Client: The target is a phage baseplate protein from Leptospira.

Target sequence: MESPPEGIDYITNLETDPIQQGQFRETRTSVRSRLQTAEGVSSKWTPAWYISEAESFAFVKRAIFKSAKTLGTDGEVRILLQGSVGSLTTAQLNQVQDHFNSEENDPGGVAHLAAQNINEAVINKTVTVKFSSADRIPSQSVLDQIKDEYFLSLSEGQDFVDAQLKSLYQALPNCIDVEFNPLGNVDVAPGALASPGPGFQVVGTVYV

Starting minibinder: DSLEDFFPDPEERYYQFNLLMGLAIDFYNGELTKEEVDEVIEEELDDEEAREFFRRVIRDFLKAGGKDFDAQ

Co-folded model of the target and the binder:
């Protein structure tokens, strides 16, 4: 592999380009969009619409839609919310709830959507991702994006599994090993969502 | 083998890694069928060794979660 010319124009351009920061999500969205285009345009009042609309609020990191059929109750629709900075306040929950229960979004008041905070199973670990040399360590944003995508892949009640996250990091070029401290999977109770806590850190190092 | 062996251009490697991670996750979560995953692998990759590398990573991700990519 040939190194970039002196001046490192490629690296500088990539680090300042905001499109590169979002590329993981764009790639997944691109694959799904290609398949959805073959099926037609998604419409309002679908689970995907509820999730997308809720996630458009800056204080919402993730939304999980629960239909009345999923809950086994007539007429109740719930959306479970993970906040960007922690549990949503009552005012923030009401803001999302009022949006969905407006006449435009719930004509006739049929859905009676309830917005609730999701229970979080907060996980703290140091994940040490080891590479063949210092110049092969990806940027911190790449390392963090992989962790973020893994957590986003976990549904309510799904455990955190060290080996799943390890398999993603080990697919990176020049990754030799991945260590977890503490070691071991984290059981997640039904109704809870695995979430990285302030002590969840991913560190790229040289393998020795 | 690694993505660097198949894709010497760093931007293409990054794109291909993102695609690989998305396929593994989406298949594990039931968002894509095996046929859809195999179709994307065949369409995006010309090199059979690169295709097998993708399948190996997906297989490992699924196995860690108690699923078998090849049994689907």
């Amino acid at each position: 592999m040939e190194s970039p010319p002196e001046g490192i124009d490629y690296i500088t351009n990539l680090e300042t380009d905001p499109i590169q920061q979002g590329q993981f999500r764009e790639t997944r969205t691109s694959v799904r969009s290609r398949l959805q285009t073959a099926e037609g345009v998604s419409s309002k009042w679908t689970p995907a619409w509820y999730i997308s609309e809720a996630e458009s609020f800056a204080f919402v990191k993730r939304a999980i839609f629960k239909s009345a059929k999923t809950l086994g109750t007539d007429g109740e629709v719930r959306i479970l919310l993970q906040g960007s900075v922690g549990s949503l306040t009552t005012a923030q929950l009401n803001q999302v709830q009022d949006h969905f229960n407006s006449e435009e979004n719930d004509p006739g008041g049929v859905a009676h959507l309830a917005a609730q905070n999701i229970n979080e199973a907060v996980i703290n670990k140091t994940v040490t991702v080891k590479f063949s040399s210092a110049d092969r360590i990806p940027s911190q944003s790449v390392l963090d994006q992989i962790k973020d995508e893994y957590f986003l892949s976990l549904s309510e009640g799904q455990d955190f599994v060290d080996a799943q996250l390890k398999s993603l990091y080990q697919a990176l070029p020049n990754c030799i090993d991945v260590e977890f401290n503490p070691l071991g999977n984290v059981d997640v109770a039904p109704g809870a969502l695995a979430s990285p806590g302030p002590g969840f850190q991913v560190v790229g190092t040289v393998y020795v | 083998d690694s993505l660097e062996d198949f894709f010497p251009d760093p931007e293409e490697r990054y794109y291909q890694f993102n695609l690989l991670m998305g396929l593994a996750i989406d298949f594990y979560n039931g968002e894509l069928t095996k046929e859809e995953v195999d179709e994307v692998i065949e369409e995006e990759l010309d090199d059979e060794e690169a295709r097998e590398f993708f399948r190996r990573v997906i297989r490992d991700f699924l196995k860690a979660g108690g699923k078998d990519f090849d049994a689907q």

Consultant: All structures and binding outcomes here are predicted from models of the complex, not measured.

Client: What does L19→Y do in the binder's first helix?

Consultant: Predicted binding is reduced. L19 only grazes target T27 and V31. A bulky tyrosine may not fit there, but the variant cannot be placed reliably, so its contacts are unknown.

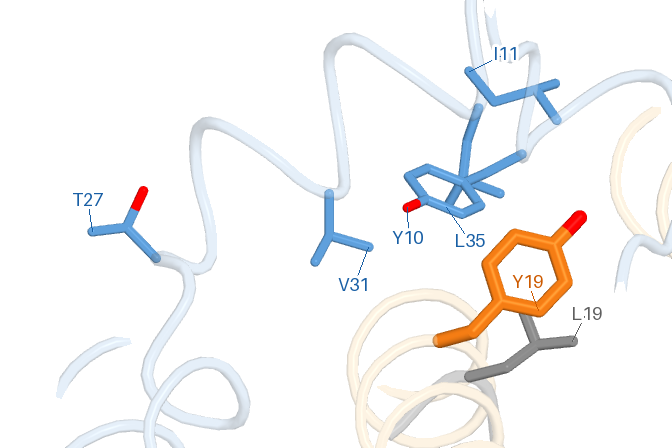
L19→Y near target T27 and V31, with the old side chain gray, the new one orange and target residues blue. In every panel, a dashed line is a polar contact in that particular model; some don't hold up in repeat predictions, and the text doesn't count them.

Client: And M21→H + F61→W?

Consultant: This is a poorer predicted binder. In helix 1, M21 lies against target F24, I146, E149 and L168; in helix 3, F61 meets target Y150, Q164 and L168. No dependable complex emerges. Polar histidine or larger tryptophan could each disturb this largely hydrophobic patch.

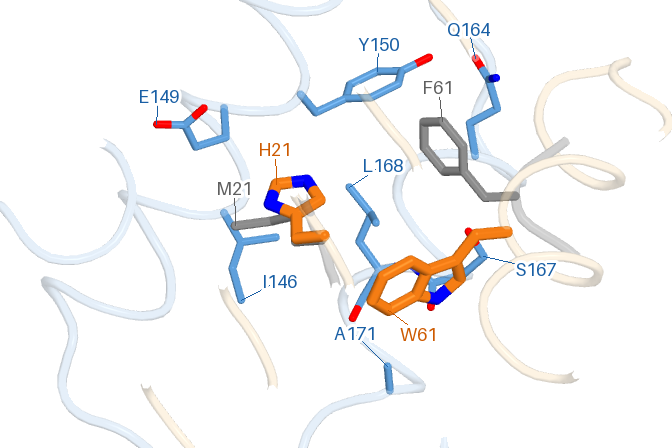
M21→H + F61→W overlaid on the earlier pose, with target I146, Y150, Q164 and L168.

Client: What about E4→A, in the N-terminal loop?

Consultant: Predicted affinity decreases. E4 forms a salt bridge with target R136 and a hydrogen bond to target N174. Alanine can make neither, which may explain why the binder's placement becomes uncertain.

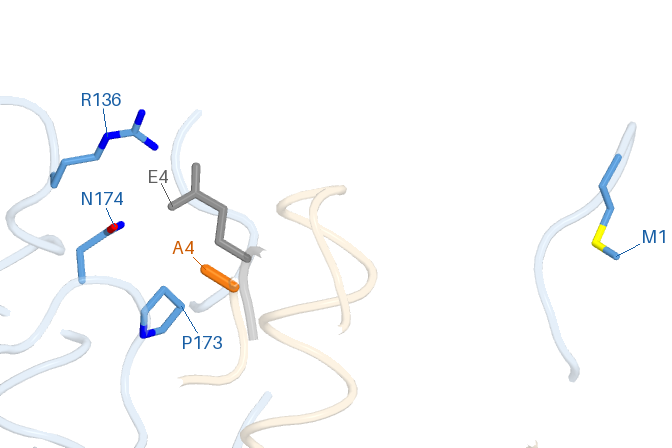
E4→A beside target R136 and N174.

Client: How does M21→A fare?

Consultant: It is predicted to be deleterious. The bound arrangement is unclear, but a methyl group probably cannot reach target F24, I146 and L168 as methionine does.

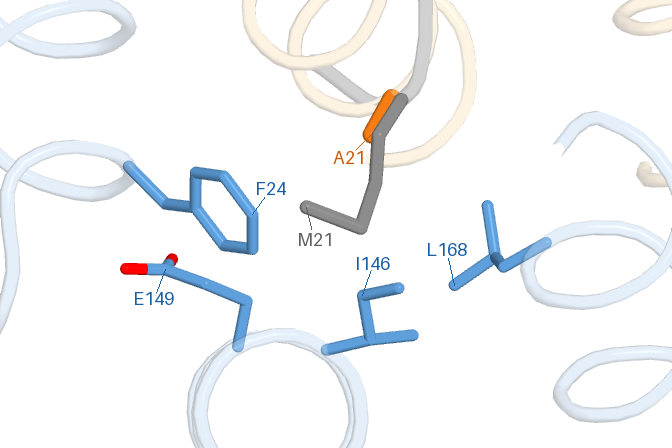
M21→A with target F24, I146, E149 and L168.

Client: And F17→H + L20→E, both in helix 1?

Consultant: Predicted binding is weaker. F17 nestles among target F24, I146, A171 and L172, while L20 brushes A171. The variant has no clear docking position. Adding polarity and charge to a greasy surface is a plausible cause, though neither substitution is isolated.

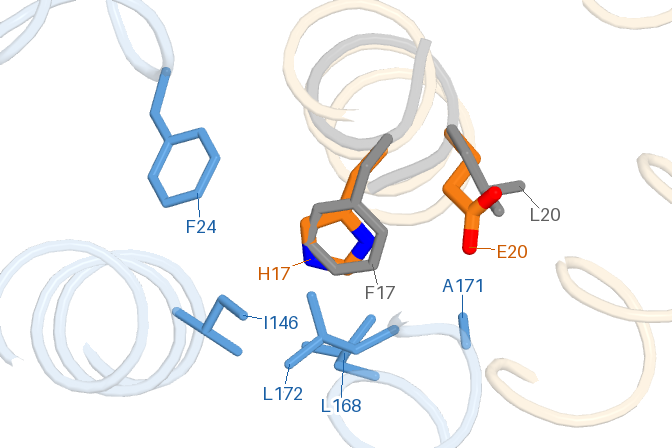
F17→H + L20→E overlaid on the earlier pose, with target F24, I146, A171 and L172.

Client: What happens with M21→I + G65→H?

Consultant: Predicted binding is reduced, and the new contacts are unresolved. Branched isoleucine may fit the hydrophobic patch less well than flexible methionine. Alternatively, histidine may crowd helix 3, where G65 just reaches target Q164.

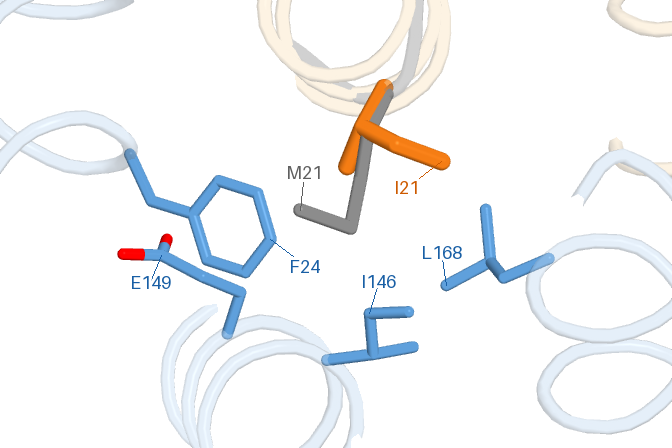
M21→I overlaid on the earlier pose, with target F24, I146 and L168.

Client: And D26→V + D60→H?

Consultant: Predicted affinity decreases, with no trustworthy pose. In helix 1, D26 forms salt bridges with target R28 and R32, whereas D60 in helix 3 has no stable target contact. Losing the charge at 26 is the likelier explanation.

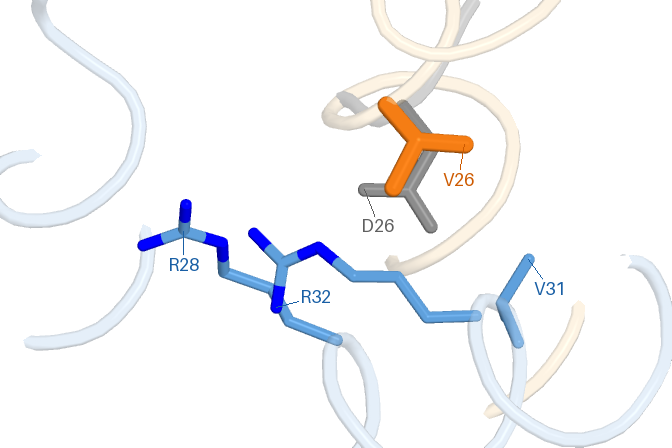
D26→V near target R28 and R32.

Client: What does A64→L do in helix 3?

Consultant: Predicted binding is improved, making this the best design so far. Leucine touches target A163 and Q164, as alanine does, perhaps covering them more fully. Elsewhere, binder Y28 and N29 come to rest against target S153, although N29 loses its hydrogen bond to that backbone. Binder N18 and M21 also lose contact with target T27 and L168, respectively.

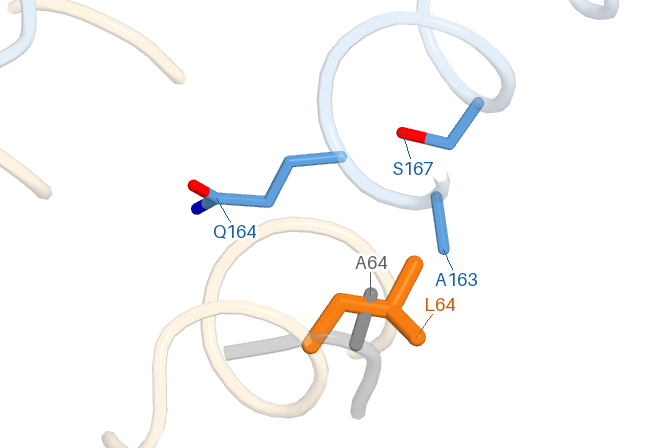
A64→L beside target A163 and Q164.

Client: With L64 kept, what about E44→M in helix 2?

Consultant: Predicted binding is much weaker, and the complex is poorly defined. In the best design so far, E44 only skims target R34. Lost charge attraction may matter, but so light a contact does not explain the size of the drop.

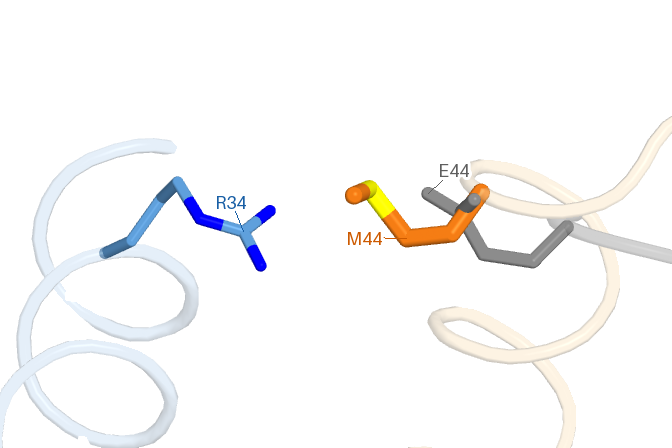
E44→M near target R34.

Client: And L3→N + N29→Q?

Consultant: Predicted affinity increases greatly, and both substitutions are carried forward. In the N-terminal loop, L3 hardly reaches target A171; N3 sits against it and hydrogen-bonds to the backbone of target Q170 and L172. In helix 1, the longer Q29 keeps the contact with target S153 and adds a hydrogen bond to the backbone of target L152. Binder F7 also gains target P173, and binder Y14 gains target P138 and V142. Both amides seem suited to exposed backbone, but this variant cannot divide the credit.

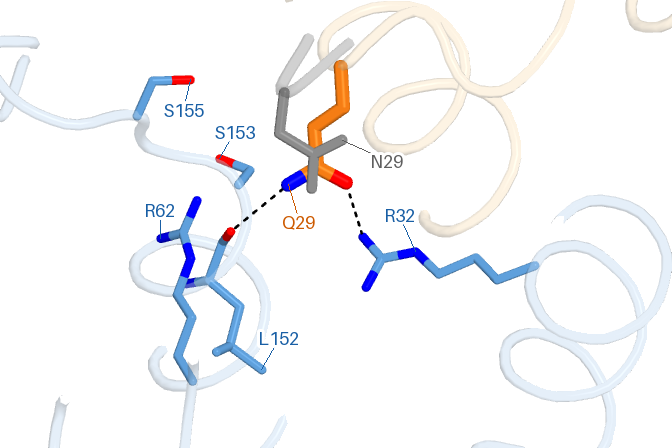
N29→Q with target L152 and S153.

Client: How does N3→I compare with that design?

Consultant: It is a far poorer predicted binder. Isoleucine touches target P173, but its side chain cannot make asparagine's hydrogen bonds. The contacts just gained by binder F7 and Y14 disappear too. Since leucine also makes little contact here, the position appears to favor hydrogen bonding over hydrophobic bulk.

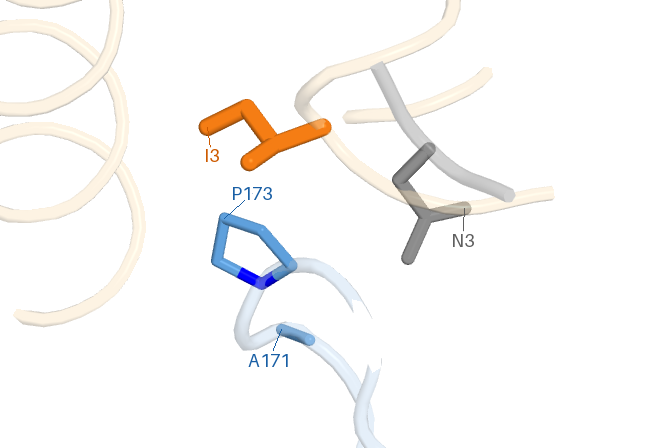
N3→I near target A171 and P173, with the old binder overlaid on the new pose.

Client: And Q29→N?

Consultant: Predicted binding is sharply reduced. Asparagine still meets target S153 but loses the hydrogen bond to target L152. The binder shifts, separating its Y14 from target P138 and its F17 from target L168. This reversal isolates a benefit of Q29, probably the reach of its extra methylene.

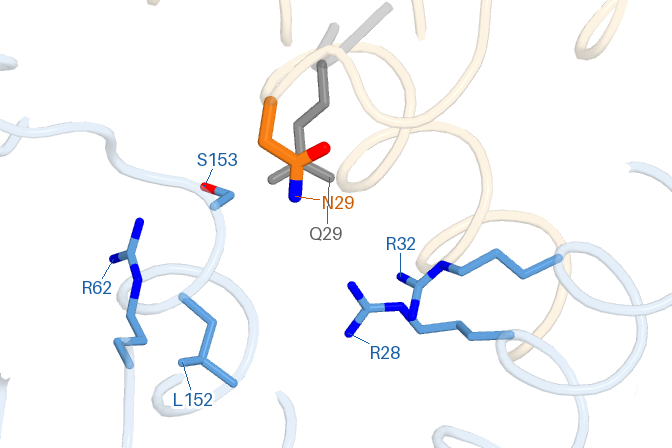
Q29→N beside target L152 and S153.

Client: What about V57→A in helix 3?

Consultant: It is predicted to be strongly deleterious. V57 rests on target A171, while alanine makes no lasting contact. Binder N3 also loses its hydrogen bonds to the target backbone, and binder F7 leaves target P173. Valine may therefore help seat the N-terminal loop.

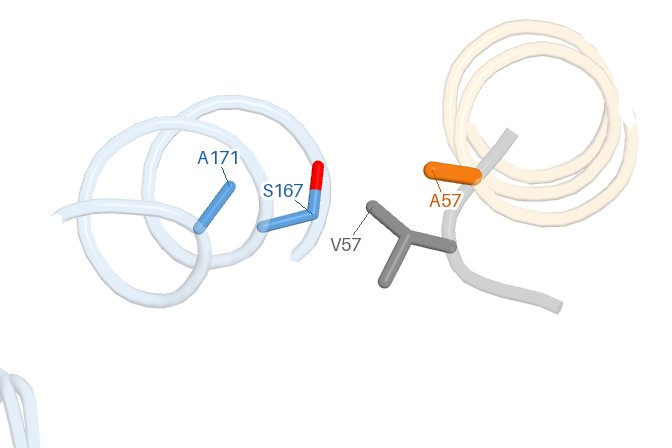
V57→A with target S167 and A171.

Client: And Q29→N + E44→M?

Consultant: Predicted affinity decreases steeply, leaving no reliable bound model. Shortening Q29 probably costs the hydrogen bond to target L152 again. E44 has no persistent target contact in the best design so far, so contacts cannot explain any share it has.

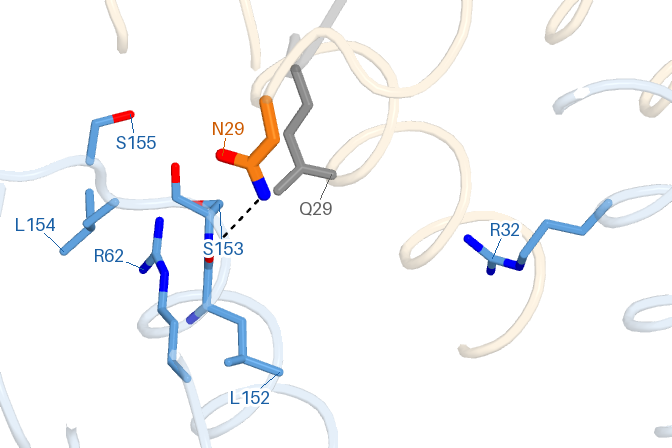
Q29→N near target L152, S153 and L154.

Client: What does L19→Y + E44→M give?

Consultant: Much weaker predicted binding, with uncertain placement. L19 only brushes target T27, and E44 has no steady partner. Each substitution alone is also unfavorable in an earlier design, but these sparse contacts do not reveal why.

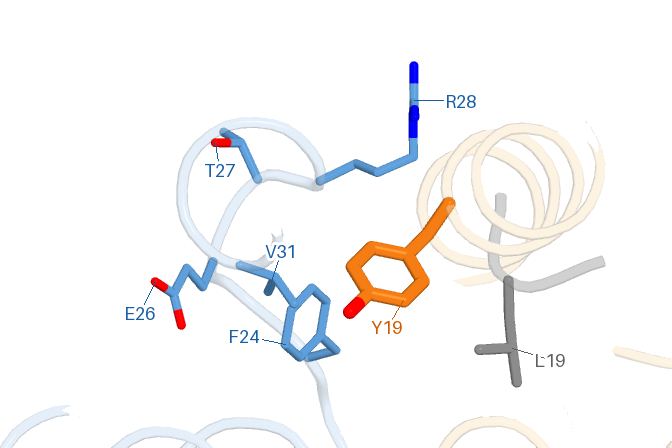
L19→Y with target F24, T27 and V31.

Client: And F17→Y + L64→K?

Consultant: This is a better predicted binder and becomes the best design so far. Y17 keeps the ring's contacts with target I146, A171 and L172, and hydrogen-bonds to the backbone of target L168 instead of simply lying against that residue. Neither it nor binder M21 now touches target F24. K64 meets target A163 and Q164 as leucine does, plausibly through its hydrocarbon stem. The added hydroxyl may explain the gain, but neither substitution appears alone.

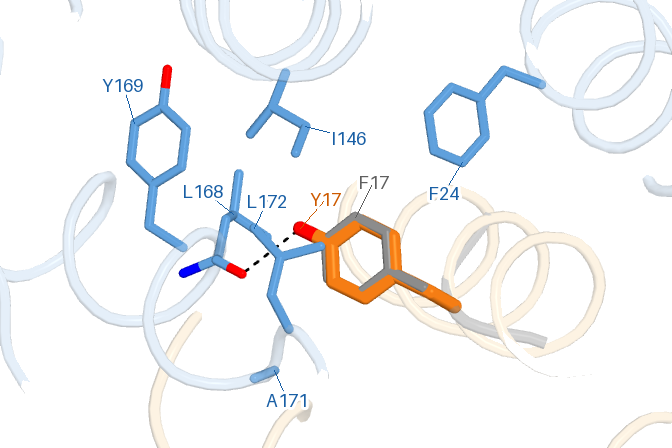
F17→Y among target I146, L168, A171 and L172.

Client: What about I25→V in helix 1?

Consultant: Predicted binding is reduced. I25 contacts target E149 and S153; valine keeps S153 but trades E149 for target R28. The binder moves, and its Y15 loses target T27. Isoleucine's extra carbon may help hold the helix in place.

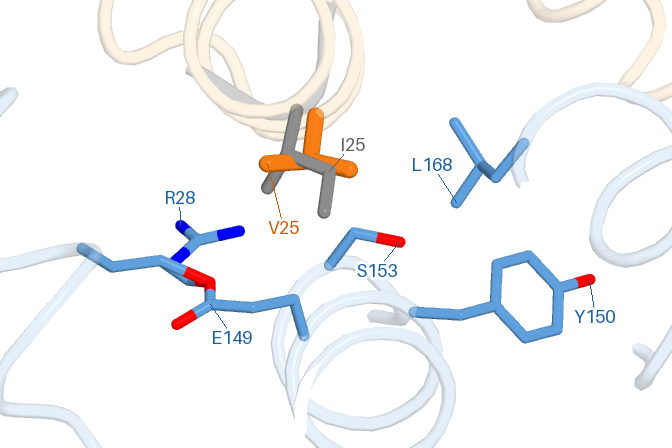
I25→V with target R28, E149 and S153.

Client: And Y14→E + Y17→A, in the same helix?

Consultant: The pair is predicted to be highly deleterious, and no convincing complex forms. Y14 covers target P138 and V142, while Y17 combines hydrophobic contact with its hydrogen bond to target L168. Removing both rings probably strips away much buried surface, though their separate costs are unknown.

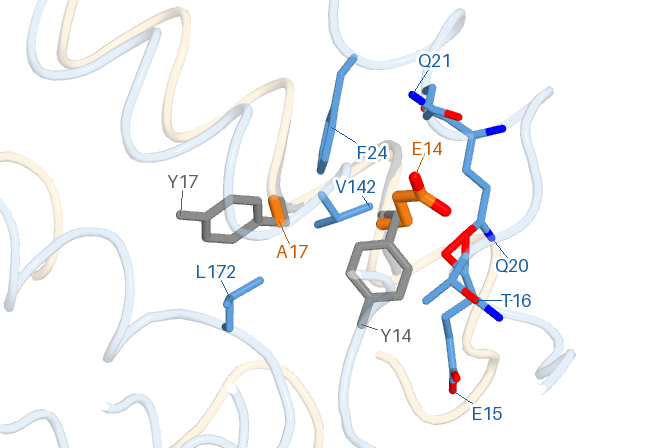
Y14→E + Y17→A overlaid on the earlier pose, with target F24, V142 and L172.

Client: Which design is best overall?

Consultant: The one carrying L3→N + F17→Y + N29→Q + A64→K. Its predicted binding is far stronger than the starting design's, and its interface is modeled with confidence.

Final sequence: DSNEDFFPDPEERYYQYNLLMGLAIDFYQGELTKEEVDEVIEEELDDEEAREFFRRVIRDFLKKGGKDFDAQ

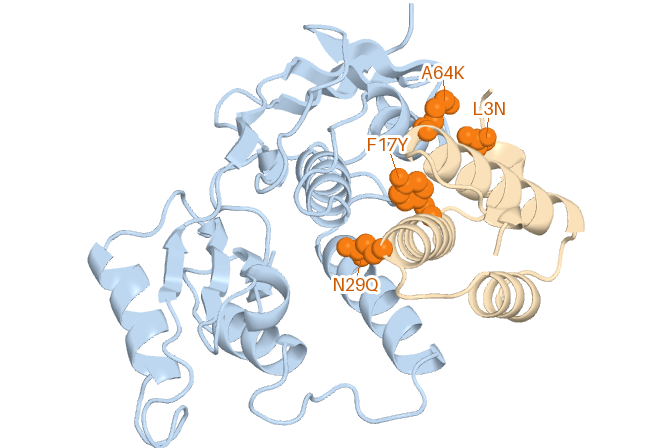
The final complex, with the target pale blue, the binder pale orange and side chains that differ from the start as orange spheres.

Client: So what does this target want from a binder?

Consultant: The predictions favor a hydrophobic center. Binder Y14, Y17 and F61 supply rings for the target surface around V142, I146, Y150 and L172. Alongside them, the binder does best with flexible methionine at 21, isoleucine at 25 and valine at 57.

Around that center, they favor side chains that hydrogen-bond to the target backbone: asparagine at 3, glutamine at 29 and possibly the tyrosine hydroxyl at 17. Acidic binder residues at 4, 26 and 44 complement target R136, R28 and R34, respectively. Binder position 64 does better with leucine than alanine, and accepts lysine alongside Y17.

The predictions argue against shortening binder residues 21, 25, 29 or 57, placing a hydrophobic side chain at 3 or tyrosine at 19, and removing the acids at 4 or 44. Losing D26 or the rings at 14 and 17 also looks unfavorable, though that evidence comes only from paired substitutions.